Student: What surface does this nanobody cover on its target, the substrate-binding protein of a LysR family transcriptional regulator from Bacillales?

Tutor: Mostly loops rich in acidic residues, along with an arginine from a helix and another from a strand. The structures and binding changes we discuss all come from computation, not experiment.

Student: Here are the sequences, each numbered sequentially rather than by an antibody scheme.

Target: MYASIPLYREEYVLVVSEKHELATEDSISVNQLQSLPMIMYPKQFLGRRLLDAHSQQHGIHLNTVVETTTGPSLFRFVKANIGATLQPLPLSRSLDEPDLRIIPINDYPPTREIGIVYRADKYLSYAVQRFIETMVEKLKL

Starting nanobody: QVQLVESGGGLVQAEGSLRLSCLVSGDIFSRATLGWYRQAPGKQREFVARILSDGDTKYADSVRGRFTISKDNSKKTLYLQMGSLQPEDTAVYYCRLFYRGSYWGQGTQVTVSS

Each step makes a swap in the binder's running best. Could R100→S, in CDR3, weaken the interaction?

Tutor: Yes, it is predicted to, so the starting design stays. Binder R100 lies against target R93, hydrogen-bonds to its backbone and forms a salt bridge with target D96. With serine, no reliable binding pose emerges; it is probably too short to reach these partners.

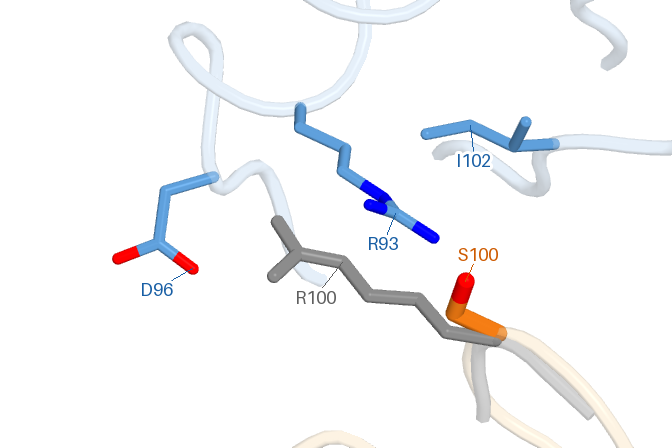
R100→S near target R93, D96 and I102, with the old side chain gray, the new one orange and target residues blue. Throughout, dashed lines are the polar contacts of just the one model drawn; only those that persist from model to model count as bonds in the text.

Student: Should I prioritize T33→S in CDR1?

Tutor: No, predicted binding falls sharply. Binder T33 hydrogen-bonds to target E18 and R101 and touches T24, whereas the serine variant has no dependable pose. Serine keeps the hydroxyl, so threonine's methyl may be needed to fill space and orient it.

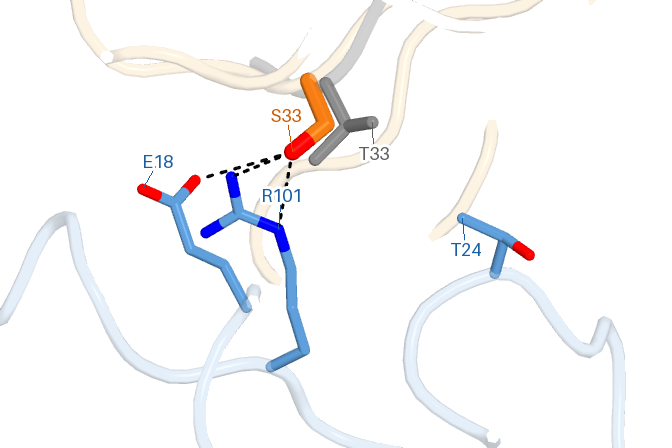
T33→S with target E18, T24 and R101.

Student: True or false: S53→H, in CDR2, would cost the binder some binding.

Tutor: False; it gains predicted binding and joins the running best. Histidine keeps serine's hydrogen bonds to target E18 and the P98 backbone, adds one to D99, and packs against all three. A polar ring seems to suit this acidic spot, even though binder T33 leaves target T24 and binder D54 loses its salt bridge to target K19.

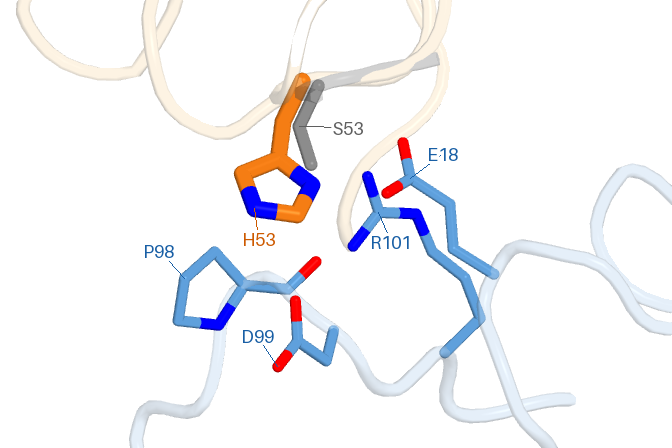
S53→H with target E18, P98, D99 and R101.

Student: Is A32→S, in CDR1, expected to increase affinity?

Tutor: No real change is expected, so alanine stays. Either residue only grazes target E18 and R101, leaving the added hydroxyl little to do.

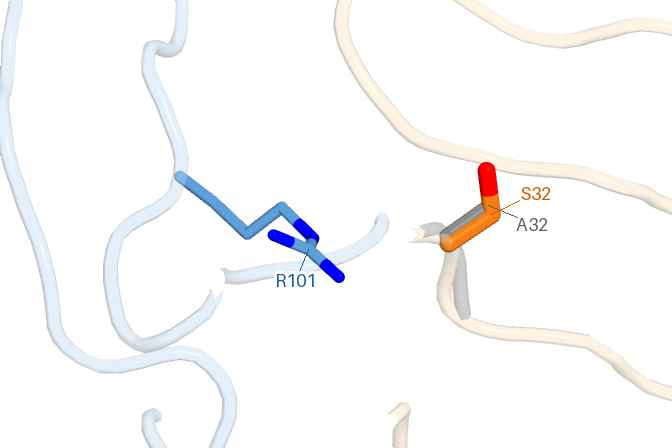
A32→S with target R101.

Student: How would you categorise L52→Y in CDR2: affinity-enhancing, reducing or neutral?

Tutor: Enhancing, by prediction, and it is carried forward. Both residues rest on target E18 and K19, but a flat ring may cover their aliphatic stems better. Nearby, binder T33 now packs on target E18, binder R50 meets target T24, and binder D54 regains its salt bridge. Binder R100 also eases away from the like charge of target R93, while binder F98 leaves target E25.

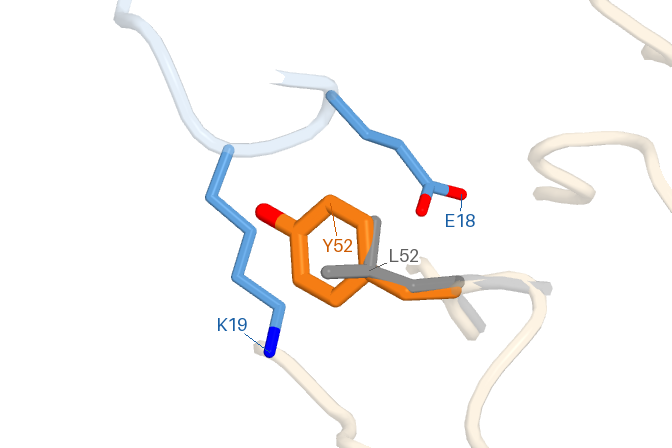
L52→Y with target E18 and K19.

Student: Could F98→L, in CDR3, weaken the interaction?

Tutor: Unlikely; predicted binding stays similar, and the running best is unchanged. Phenylalanine touches target A23, T24, R101 and I103. Leucine packs only on T24 and makes a backbone hydrogen bond with R101, which suggests the ring's wider reach is dispensable.

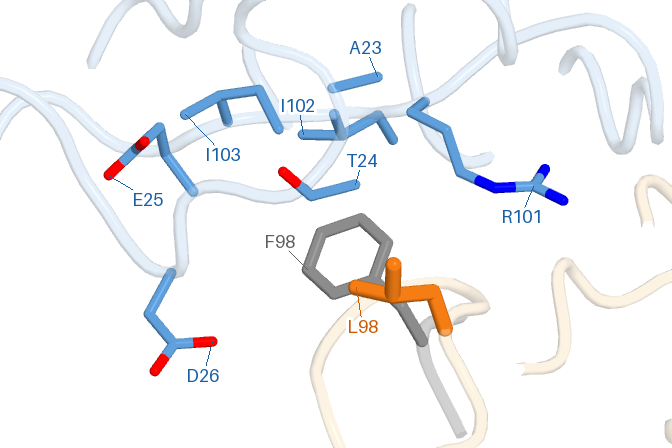
F98→L with target A23, T24, E25, D26, R101, I102 and I103.

Student: Should I prioritize R50→S in CDR2?

Tutor: No, modelled binding falls. Arginine reaches target T24, while serine makes no lasting contact, and binder R100 returns toward the positive charge of target R93. The long side chain may help seat the binder.

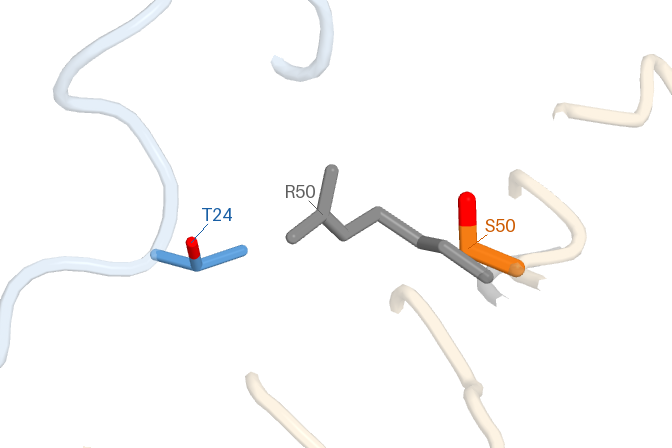
R50→S with target T24.

Student: True or false: Y52→I would cost the binder some binding.

Tutor: True, and the predicted loss is large. Isoleucine still touches target E18 and K19, but binder T33 loses its hydrogen bond and packing with E18, and binder R50 leaves target T24. Binder D54 also approaches the like charge of E18. Branching near the backbone may unsettle the neighbours.

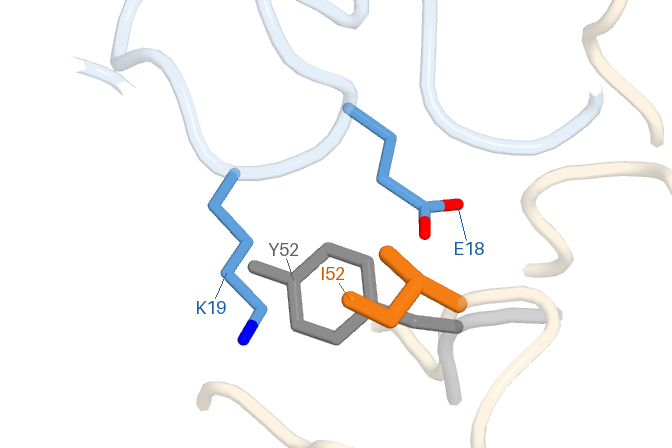
Y52→I with target E18 and K19.

Student: Is Y52→F expected to increase affinity?

Tutor: No, it is expected to stay about level, so tyrosine remains. Phenylalanine covers target E18 and K19 too, implying that the ring matters more than the hydroxyl.

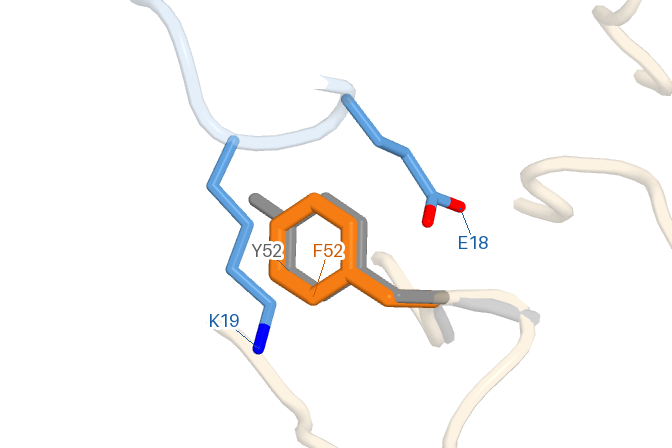
Y52→F with target E18 and K19.

Student: How would you categorise T33→D?

Tutor: Strongly affinity-reducing in the prediction. Threonine hydrogen-bonds to target E18 and R101 and packs on E18; aspartate yields no trustworthy pose. It would bring a negative charge beside E18 and, like serine, it lacks the methyl.

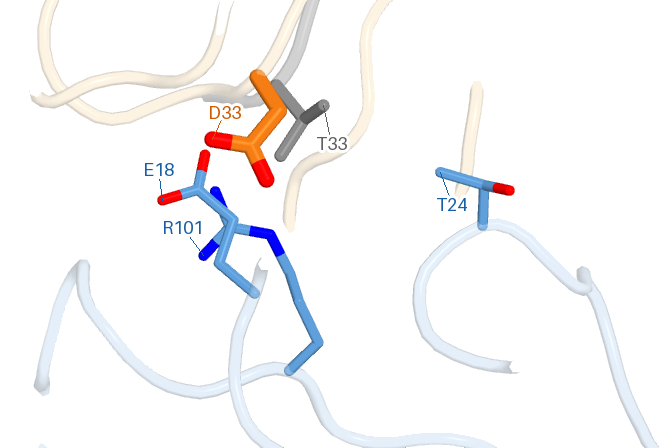
T33→D laid onto the earlier design's pose, with target E18, T24 and R101.

Student: Could R96→N, in CDR3, weaken the interaction?

Tutor: Yes, weaker binding is predicted. Binder R96 packs on target T24, hydrogen-bonds to its backbone and forms a salt bridge with target D26. The shorter, neutral asparagine holds none of these steadily, and binder R50 loses T24 as well.

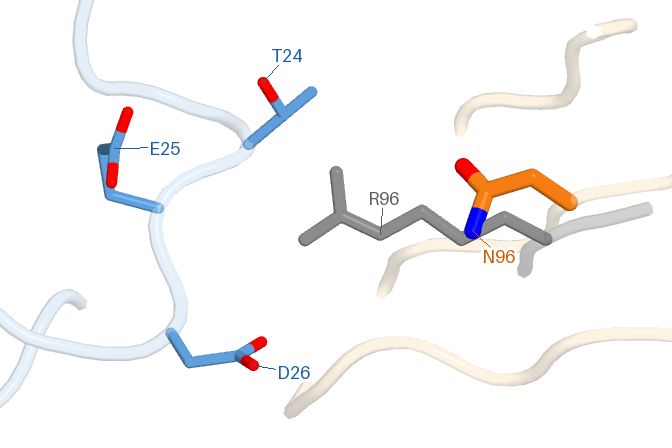
R96→N with target T24, E25 and D26.

Student: Should I prioritize R96→Y?

Tutor: No, computed binding falls, so arginine stays. Tyrosine preserves the hydrogen bond and packing with target T24 but cannot form the salt bridge to D26. Binder R50 and T33 also lose some packing. Both replacements lack the positive charge, which points to its importance here.

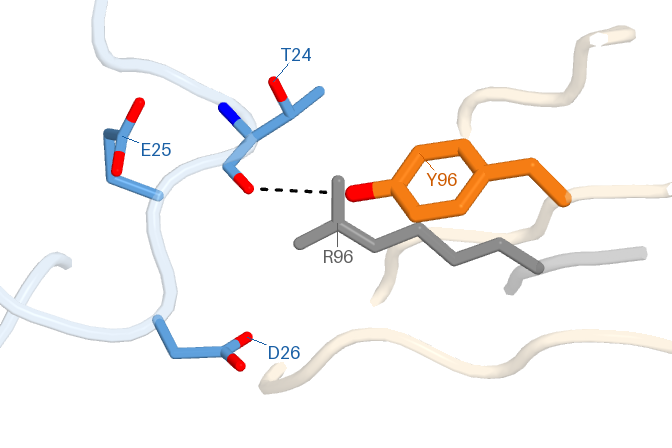
R96→Y with target T24, E25 and D26.

Student: True or false: S102→Y, in CDR3, would cost the binder some binding.

Tutor: True; a large loss is predicted. Binder S102 hydrogen-bonds to target D26, and with tyrosine no convincing pose is found. The ring may be too bulky for that space.

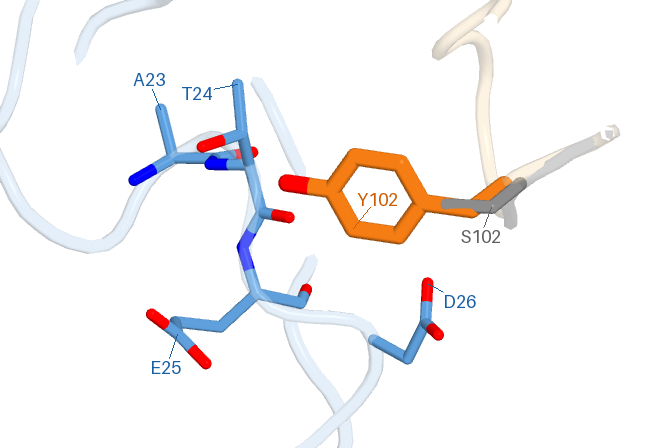
S102→Y laid onto the earlier design's pose, with target A23, T24, E25 and D26.

Student: Is H53→Y expected to increase affinity?

Tutor: No, a decrease is expected. Tyrosine keeps the backbone hydrogen bond with target E18 and packing on P98, but loses histidine's other contacts, including those with D99. Binder Y99 also loses its hydrogen bond to target D96. Histidine's smaller ring and its nitrogens seem better placed for these acids.

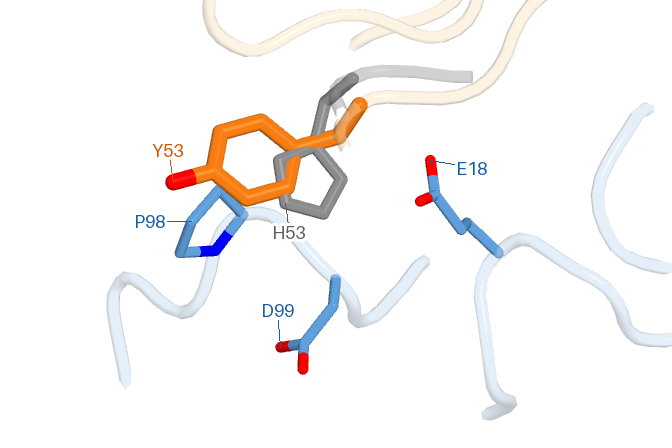
H53→Y with target E18, P98 and D99.

Student: How would you categorise F98→I?

Tutor: As predicted to enhance affinity, so it enters the running best. Isoleucine keeps only the packing on target T24, giving up A23, R101 and I103. The contacts do not explain the gain, especially as leucine also packs on T24 without a predicted benefit.

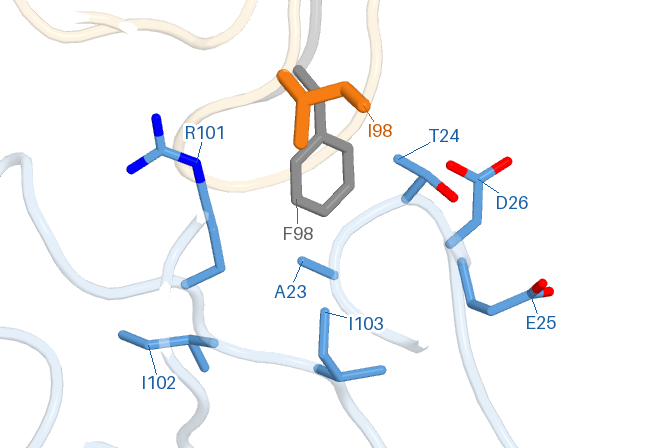
F98→I with target A23, T24, E25, D26, R101, I102 and I103.

Student: Could R100→Q weaken the interaction?

Tutor: Unlikely; predicted binding is similar, and arginine is retained. Glutamine loses the salt bridge to target D96, but keeps the packing and backbone hydrogen bond at target R93 and also touches target I102. Binder Y99 gains hydrogen bonds to the backbone of target D96 and E97, while binder R31 loses its own to the D96 backbone. Set beside serine, this suggests that reach matters more than charge.

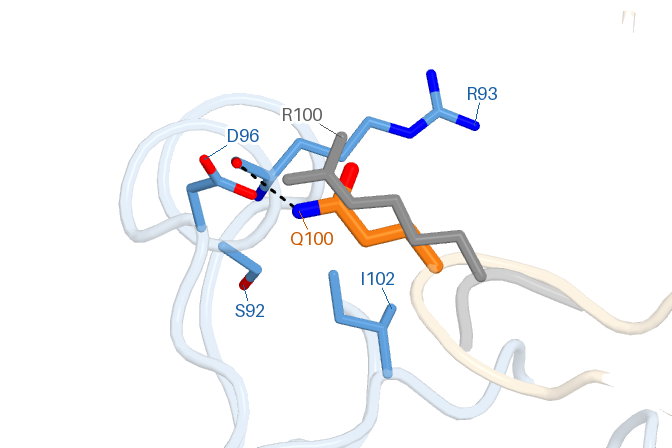
R100→Q with target S92, R93, D96 and I102.

Student: Which design comes out best overall?

Tutor: The one carrying S53→H, L52→Y and F98→I. It is predicted to bind far better than the start, with a confidently modelled interface.

Its sequence: QVQLVESGGGLVQAEGSLRLSCLVSGDIFSRATLGWYRQAPGKQREFVARIYHDGDTKYADSVRGRFTISKDNSKKTLYLQMGSLQPEDTAVYYCRLIYRGSYWGQGTQVTVSS

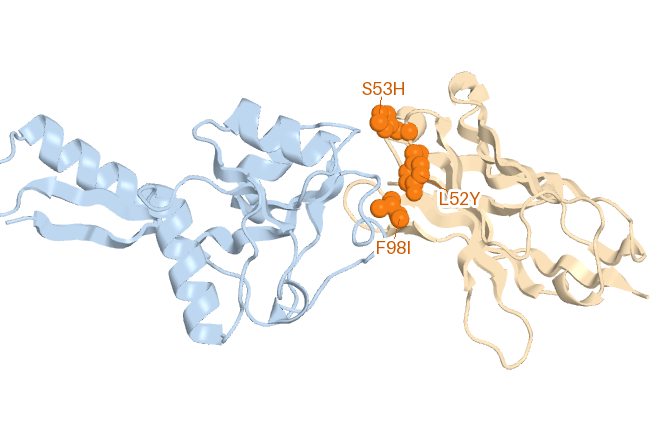
The final complex, with the target pale blue, the binder pale orange and side chains that differ from the start as orange spheres.

Student: So what does this target want from a binder?

Tutor: Around target E18, K19 and D99, the predictions favor threonine at binder position 33, an aromatic ring at 52 and histidine at 53. Along target T24 and D26, they favor arginines at binder 50 and 96, isoleucine at 98, and serine over a bulky ring at 102. At target R93, they favor a long polar side chain at binder 100, either arginine or glutamine. Binder R31, D54 and D56 supply salt bridges to target D96 and K19, though no swap tests them.

On the binder, the predictions argue most strongly against serine or aspartate at 33, isoleucine at 52 and tyrosine at 102. They also advise avoiding serine at 50 or 100, tyrosine at 53, and loss of the positive charge at 96.